# A nanobody on the strands of a pentapeptide repeat protein

An arginine projects from the strands of this site, its long, charged side chain close to a flat patch of glycine and leucine. The target is a Planococcaceae protein with pentapeptide repeats (eight copies), and the sequence may be just one domain of it.

Target sequence: MKKSKRAEPLISESLDVKTFQEALDDYYLADCKISQETIAYEAGEAMHVDKVIFENVNFLEVQWPRSEFIDVQFINCDLSNADFSRSVFHRAEFHNSKLVGTNFAEAGIRHTLFKDCVLNYAVFGFSLCNTSRFESSLMRYADFYEAELKQTEFTGCDLNEVNFVETSLNGVDLSSNSFENIQVTIEKLAGCKVSEPQALAFARQLGLEIG

Starting nanobody: EVQLLESGGGLVQPGGSLRLSCAASGFTSDIYFDSWVRQAPGKGPEWVSGIYSFPGLTTYADSVQGRFTISRDNSKNTLYLQMNSLRAEDTAVYYCARADRGYSLRPGEGGEFDSRGQGTLVTVSS

Predicted starting complex, target first:
């Protein structure tokens, strides 16, 4: 099946640079660039982020579940342990960012790119990822338990110890990625493309001795 | 193609309540954003509320926040709008609509839709 092209964020070429406090209007954040600051904001209600660039920002373990992120870029940000569970991401990009233990559980993720990121221990359990990409990223121990992956690609990633239990890998090409162990449900591997070394890794994981 | 059919409109007194329904037919396996949009006599369309099919995230225009509740029954493929504390300015034809996935309408914006129903008239009058 031919994969659809991921849409990029629709962000103005010219954005005002503002502090988070200056830009925030009643949980709504739009049409700005926020740079070189630490955000520790407790929203209390859903955040609505629309056409924003965050650059060199530390999201100090923010709790922003059930939030909306449309046309947003995170560049060289620290999002470790942030809670974005049950949120929507549409045309979002994460570049050179730290997402260790970041919670995307039950999120709807569409047209979204994670490139050159550290996603170790990130949680995508029960999420729906559509037309999205994970590129050149460290994803050790990331959790995709019972996730739905539609037209979603993993390219050049370290997937060692990733949990794909109960997640269909039909149509997923893992061949450009690396792993020694990956947790899967055997019945849901049909249609997954792997390299020869990866096929051998699965065989060893199943207890075969290769001579 | 998705077909949308609204019902539940009528005449109600100020302060009253009304529940609109929108039956959808057609299949999708992707994330979509369903909305209620209203158009008062002589005015342009105004987006009222929306809900993402997954994970069920809801959004509201400032003019209805706290008074209206959007919901969806996935088993019946039906969208609802519970309207409480109705005011004369809520008088309008209410349409349900499905827009491009992830399209976020700013409060008060109409927006373009892939599918739209025929509308149901709500009149709030003494």
């Amino acid at each position: 099946m031919k994969k659809s092209k991921r849409a990029e964020p629709l962000i103005s070429e010219s954005l005002d640079v503002k502090t988070f406090q200056e830009a925030l209007d009643d949980y709504y954040l739009a049409d700005c660039k926020i740079s070189q600051e630490t955000i520790a904001y407790e929203a209390g209600e859903a955040m609505h982020v629309d056409k924003v660039i965050f650059e060199n920002v530390n999201f100090l373990e923010v709790q922003w579940p059930r939030s909306e992120f449309i046309d947003v870029q995170f560049i060289n940000c620290d999002l470790s342990n942030a809670d974005f569970s049950r949120s929507v991401f549409h045309r979002a990009e994460f570049h050179n960012s730290k997402l260790v233990g970041t919670n995307f559980a039950e999120a709807g993720i569409r047209h979204t790119l994670f490139k050159d990121c550290v996603l170790n221990y990130a949680v995508f359990g029960f999420s729906l990822c559509n037309t999205s990409r994970f590129e050149s990223s460290l994803m050790r121990y990331a959790d995709f338990y019972e996730a739905e992956l539609k037209q979603t690609e993993f390219t050049g990633c370290d997937l060692n110890e990733v949990n794909f239990v109960e997640t269909s890998l039909n149509g997923v090409d893992l061949s450009s990625n690396s792993f020694e162990n990956i947790q899967v449900t055997i019945e849901k591997l049909a249609g997954c493309k792997v390299s020869e070394p990866q096929a051998l890794a699965f065989a060893r994981q199943l207890g075969l001795e290769i001579g | 193609e998705v077909q949308l059919l609204e019902s539940g409109g009528g005449l109600v007194q100020p302060g009253g309540s009304l529940r609109l329904s929108c039956a959808a037919s057609g299949f999708t396996s992707d994330i979509y954003f369903d909305s209620w949009v209203r158009q008062a006599p002589g005015k342009g369309p105004e987006w009222v509320s929306g809900i993402y099919s997954f994970p069920g995230l809801t959004t509201y225009a400032d003019s209805v926040q706290g008074r209206f509740t959007i919901s969806r029954d996935n088993s019946k493929n039906t969208l609802y709008l519970q309207m409480n504390s109705l005011r004369a300015e809520d008088t309008a034809v209410y349409y349900c609509a499905r827009a491009d996935r992830g399209y976020s309408l700013r409060p008060g914006e109409g927006g373009e839709f892939d599918s739209r129903g025929q509308g149901t008239l709500v009149t709030v009058s003494s």

All structures here are computed, and every shift in binding is predicted, not measured. Residues are numbered sequentially along each chain, with no antibody scheme.

At the start, the binder's CDR1 lies beside that arginine, target Arg110. CDR2 stretches from target Arg66 to Leu128, and CDR3 rests on target Ile70. Each trial is compared with the baseline, the best design so far.

## The starting footholds of the three loops

Trial 1 combines Ile31→Phe in CDR1 with Tyr52→Asp in CDR2 and ranks far lower. Binder Ile31 had covered target Gly108 and Leu128, while Tyr52 lay against target Val88 and hydrogen-bonded to Glu68. The variant has no reliable pose. An aspartate might repel target Glu68, but this trial cannot separate the swaps.

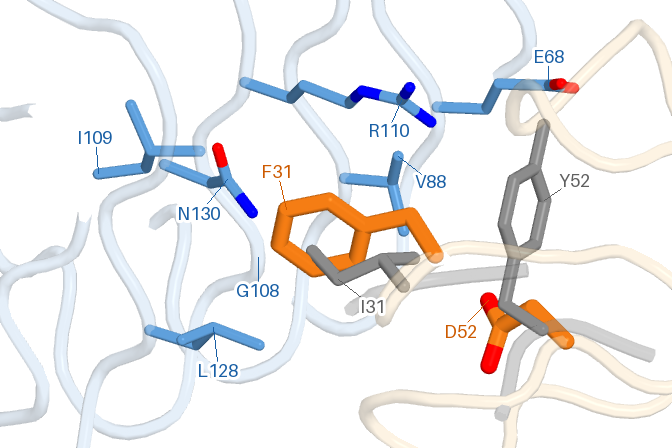
Ile31→Phe and Tyr52→Asp, with old side chains gray, new ones orange, and target residues including Glu68, Val88 and Leu128 blue. Only one of the repeated predictions is pictured each time, with dashes for its possible hydrogen bonds; a bond that most other predictions lack is treated as absent in the text.

Trial 2, Asp30→Ser in CDR1 with Arg106→Lys in CDR3, is predicted to bind much more weakly. Binder Asp30 had a salt bridge to target Arg110 and a hydrogen bond to Asn130, whereas binder Arg106 only grazed target Tyr28. Losing the acid seems the likelier cause, though the new pose is uncertain.

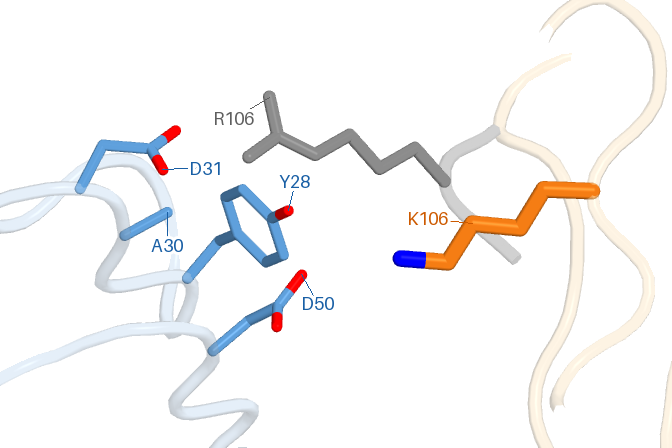
Arg106→Lys, overlaid on the earlier pose, near target Tyr28, Asp31 and Asp50.

In trial 3, the CDR3 swap Ser104→Tyr is strongly disfavored by the calculation. The serine sat against target Ile70, and the variant cannot be placed with confidence. There may simply be no room for a ring.

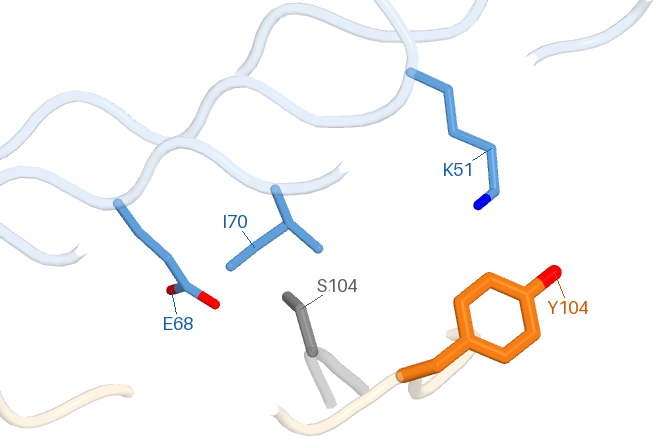
Ser104→Tyr, overlaid on the earlier pose, beside target Lys51, Glu68 and Ile70.

Trial 4 makes Ile31→Phe alone and ranks higher. The ring still covers target Gly108 and Leu128 but also reaches Arg110, with which the residue gains a backbone hydrogen bond. A flat aromatic face plausibly suits both the space over a glycine and the flank of an arginine. Binder Pro107 settles onto target Tyr28, while binder Asp30 loses its bond to target Asn130. Phe31 joins the baseline, and the drop in trial 1 now points to Tyr52→Asp.

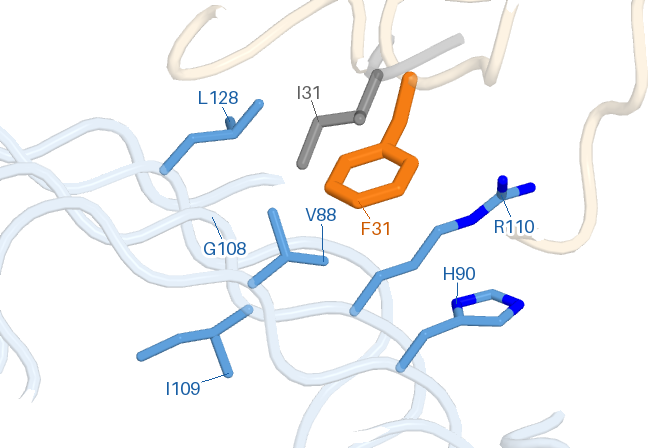
Ile31→Phe beside target Gly108, Arg110 and Leu128.

## Around target Glu68, Arg110 and Tyr28

Trial 5 pairs Tyr52→Asn with Arg101→Glu in CDR3 and comes out far behind in the prediction. Binder Arg101 only brushed target His90, Arg91 and Arg110. No dependable pose emerges, but asparagine is probably too short to replace the tyrosine across target Glu68 and Val88. The glutamate's share is unknown.

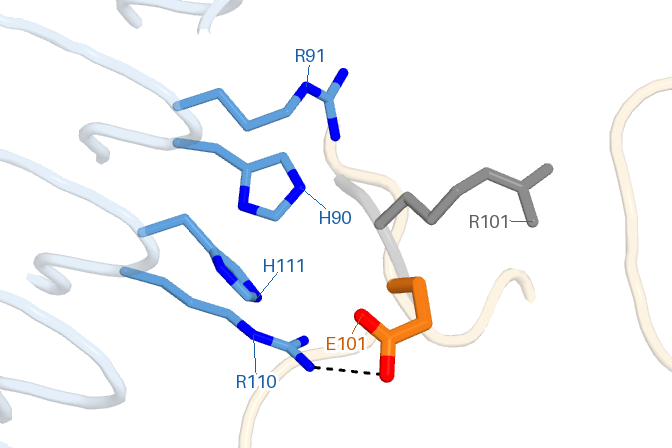
Arg101→Glu near target His90, Arg91 and Arg110.

With Phe31→Glu, trial 6 is predicted to bind far worse. The ring that covered target Gly108, Arg110 and Leu128 is gone, and the pose becomes uncertain. Despite the nearby positive charge, this spot appears to want nonpolar surface.

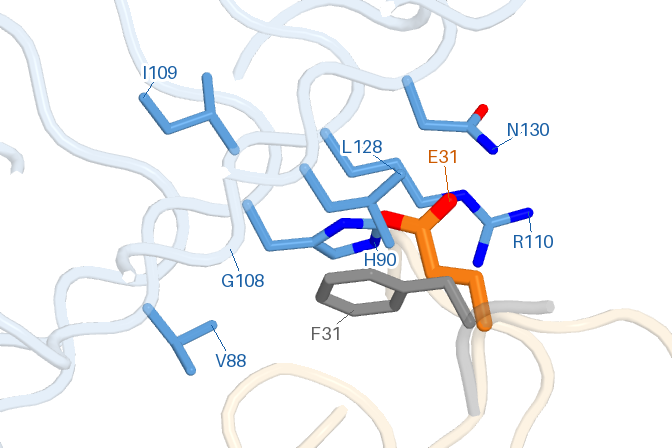
Phe31→Glu, overlaid on the earlier pose, beside target Gly108, Arg110 and Leu128.

Trial 7, Phe31→Tyr with Pro55→Asn in CDR2, ranks lower. The tyrosine stays against target Arg110 and Leu128 but loses Gly108 and the backbone bond to Arg110. Where the proline leaned on target Arg86, the asparagine hydrogen-bonds to the backbone of Arg86, Ser87 and Glu106, while binder Phe54 parts from that glutamate. The new polar bonds may not repay the lost packing.

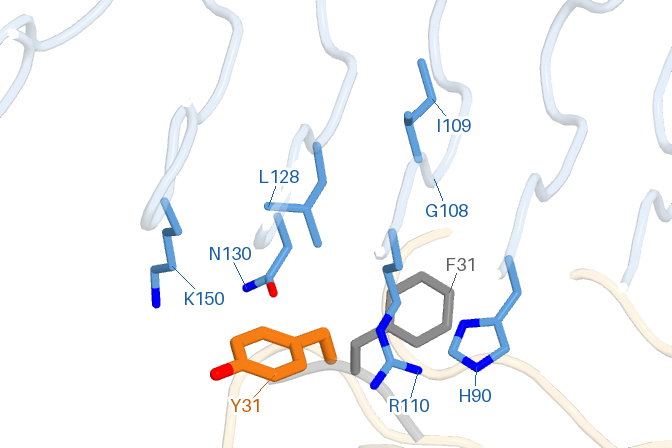
Phe31→Tyr beside target Gly108, Arg110 and Leu128.

Tyr52→Asn returns in trial 8, now with Leu105→Tyr in CDR3, and the calculation strongly disfavors the pair. Binder Leu105 had no consistent target contact, and the variant's placement is unresolved. Suspicion again falls on removing the tyrosine from target Glu68 and Val88.

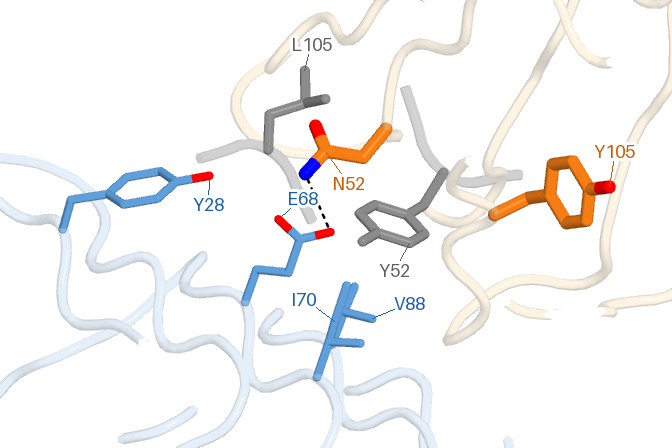
Tyr52→Asn and Leu105→Tyr with target Tyr28, Glu68, Ile70 and Val88.

Trial 9, Pro107→Arg in CDR3, ranks about level with the baseline and is not kept. The proline rested on target Tyr28, which the arginine only skims, so that packing seems to matter little here.

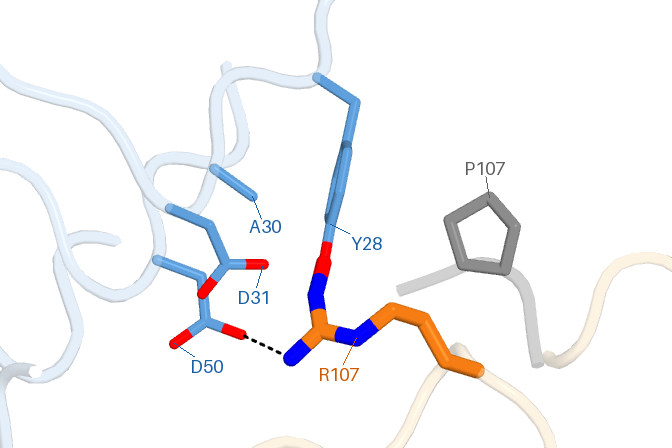
Pro107→Arg near target Tyr28, Asp31 and Asp50.

Trial 10 brings Tyr52→Phe and Arg106→His, and predicted binding is much weaker. Phenylalanine lacks the hydroxyl for bonding to target Glu68. In this baseline, binder Arg106 forms salt bridges with target Asp31 and Asp50, which a shorter, mostly neutral histidine is unlikely to maintain. With no trustworthy pose, either loss could be responsible.

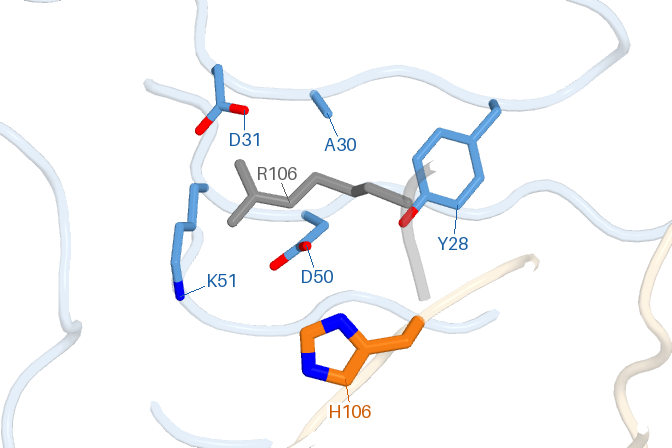
Arg106→His, overlaid on the earlier pose, near target Asp31, Asp50 and Lys51.

In trial 11, Phe31→Glu with Asp100→Gln in CDR3 ranks far lower. Both original residues had backbone hydrogen bonds with target Arg110, and the variant finds no convincing pose. Phe31→Glu alone already caused a large drop, so little can be learned about the glutamine.

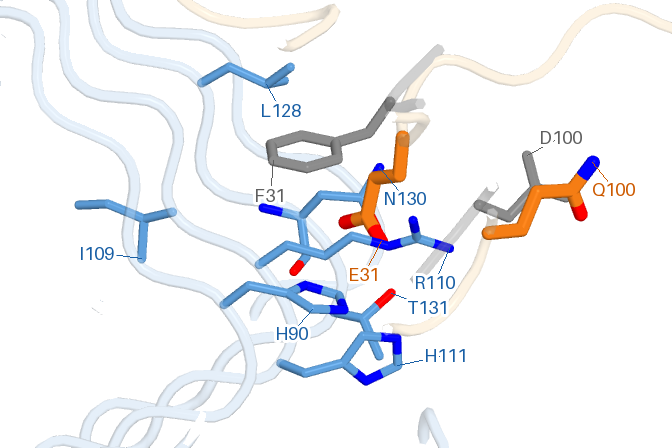
Phe31→Glu and Asp100→Gln, overlaid on the earlier pose, around target His90, Arg110 and Leu128.

## The target's basic stretch and acidic edge

Trial 12 joins Arg101→Asp to Pro107→Arg and is predicted to bind more tightly. Where the old arginine hovered near basic residues, binder Asp101 makes a salt bridge with target Arg110, a hydrogen bond to His111 and a backbone bond with His90. Binder Arg107 lies on target Tyr28 and engages both the side chain and backbone of Asp25. Since Pro107→Arg alone was neutral, the charge reversal probably drives the gain, although the two may cooperate. Both enter the baseline.

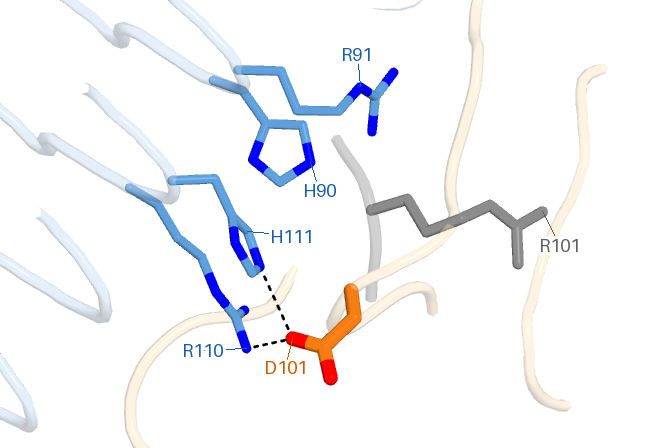
Arg101→Asp among target His90, Arg91, Arg110 and His111.

Pro55→Ile, in trial 13, falls far behind in the prediction. The proline had nestled against target Arg86, and the variant has no secure pose. Proline may hold the CDR2 turn in shape, which would also fit the result with asparagine in trial 7.

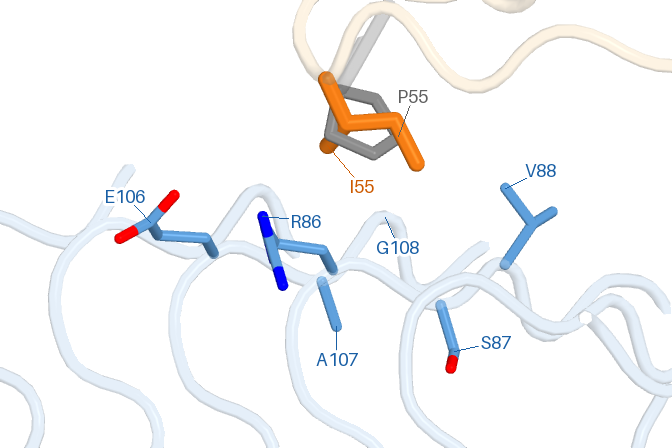
Pro55→Ile beside target Arg86, Val88 and Glu106.

Trial 14 makes two CDR3 swaps, Gly102→Phe and Glu109→Arg, and ranks far higher. The glycine scarcely reached target Arg91, whereas the phenylalanine lies against His90 and has backbone hydrogen bonds with both. Binder Glu109 had no lasting partner, but the arginine hydrogen-bonds to target Tyr28 and takes over the salt bridges to target Asp31 and Asp50 from binder Arg106.

Elsewhere, binder Thr59 meets target His48, and binder Asp101 trades its bridge to target Arg110 for a hydrogen bond to His90. Binder Asp62, in the framework, comes near the like charge of target Asp26. Added ring packing and a better charge match could both explain the gain, and both swaps are carried forward.

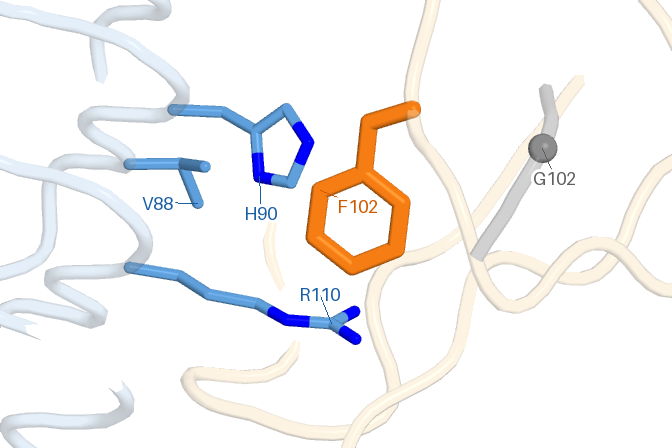
Gly102→Phe, with the old binder overlaid on the new pose, beside target Val88, His90 and Arg110.

## Packing at target Leu128, Val88 and His48

Trial 15, Phe31→Ile with Leu57→Thr in CDR2, is predicted to bind worse. The isoleucine touches the same target residues as the ring did. Binder Leu57 had spanned target Arg66, Ser67, Glu68 and Val88, while threonine keeps only Arg66 and adds a bond to the Arg86 backbone. Binder Ser29 and Asp30 regain their starting polar contacts, and Asp30 gives up a salt bridge to target Lys150. Smaller nonpolar surfaces at either position could explain the decline.

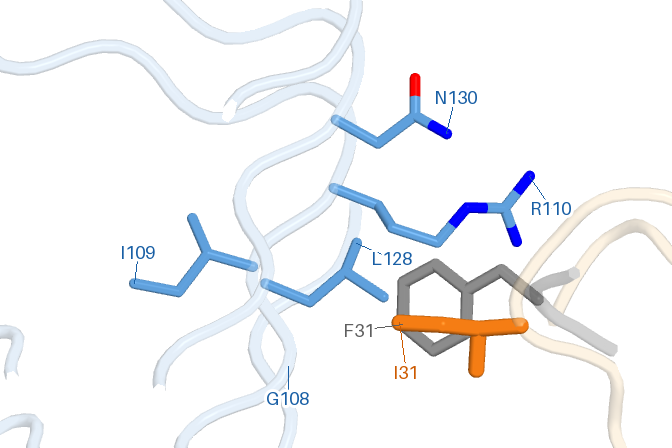
Phe31→Ile beside target Gly108, Arg110 and Leu128.

In trial 16, Arg106→Lys leaves predicted binding essentially unchanged, and the baseline stands. Either side chain lies along target Tyr28 and His48, and binder Phe31 picks up a contact with target Asn130. This tolerance fits the idea that Asp30→Ser caused the drop in trial 2, though the background has changed.

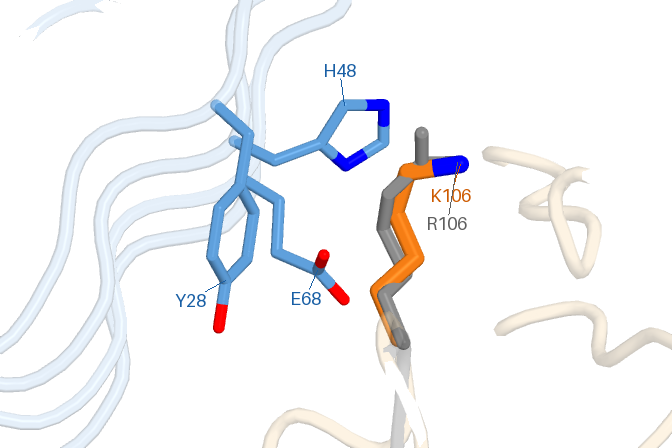
Arg106→Lys beside target Tyr28, His48 and Glu68.

## The whole interface

The best design overall comes from trial 14. It carries Ile31→Phe, Arg101→Asp, Gly102→Phe, Pro107→Arg and Glu109→Arg, ranks far higher than the start, and has a confidently modelled interface.

Final nanobody: EVQLLESGGGLVQPGGSLRLSCAASGFTSDFYFDSWVRQAPGKGPEWVSGIYSFPGLTTYADSVQGRFTISRDNSKNTLYLQMNSLRAEDTAVYYCARADDFYSLRRGRGGEFDSRGQGTLVTVSS

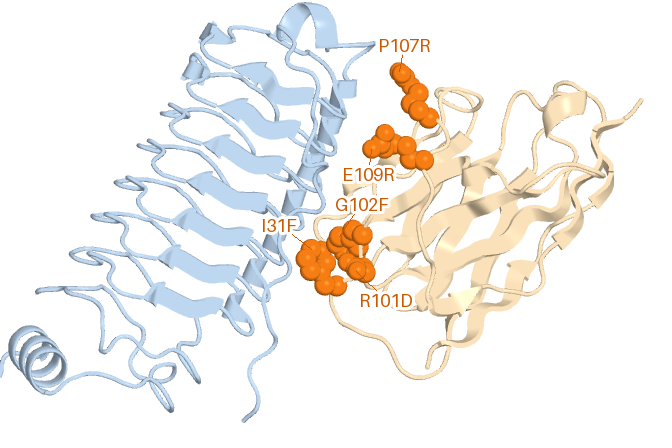
The final complex, with the target pale blue, the binder pale orange, and side chains that differ from the start as orange spheres.

The predictions favor a binder with nonpolar cover over the strands and charges matched to each neighborhood. Binder position 31 does best with phenylalanine over target Gly108, Arg110 and Leu128. CDR2 is best left with Pro55 and, judging from paired swaps, with Tyr52 and Leu57 over target Glu68 and Val88. Binder Phe54 also packs broadly but is never varied, and Asp30 is probably worth keeping.

In CDR3, the calculation favors an acid at 101 and an aromatic ring at 102, facing target His90 and Arg91. It also favors arginines at 107 and 109, facing target Tyr28 and the acids Asp25, Asp31 and Asp50. These gains come in pairs, so their individual shares remain uncertain. In this setting, binder position 106 accepts arginine or lysine. The predictions argue against an acid at binder position 31, a short polar residue at 52, isoleucine at 55 and a bulky ring at 104.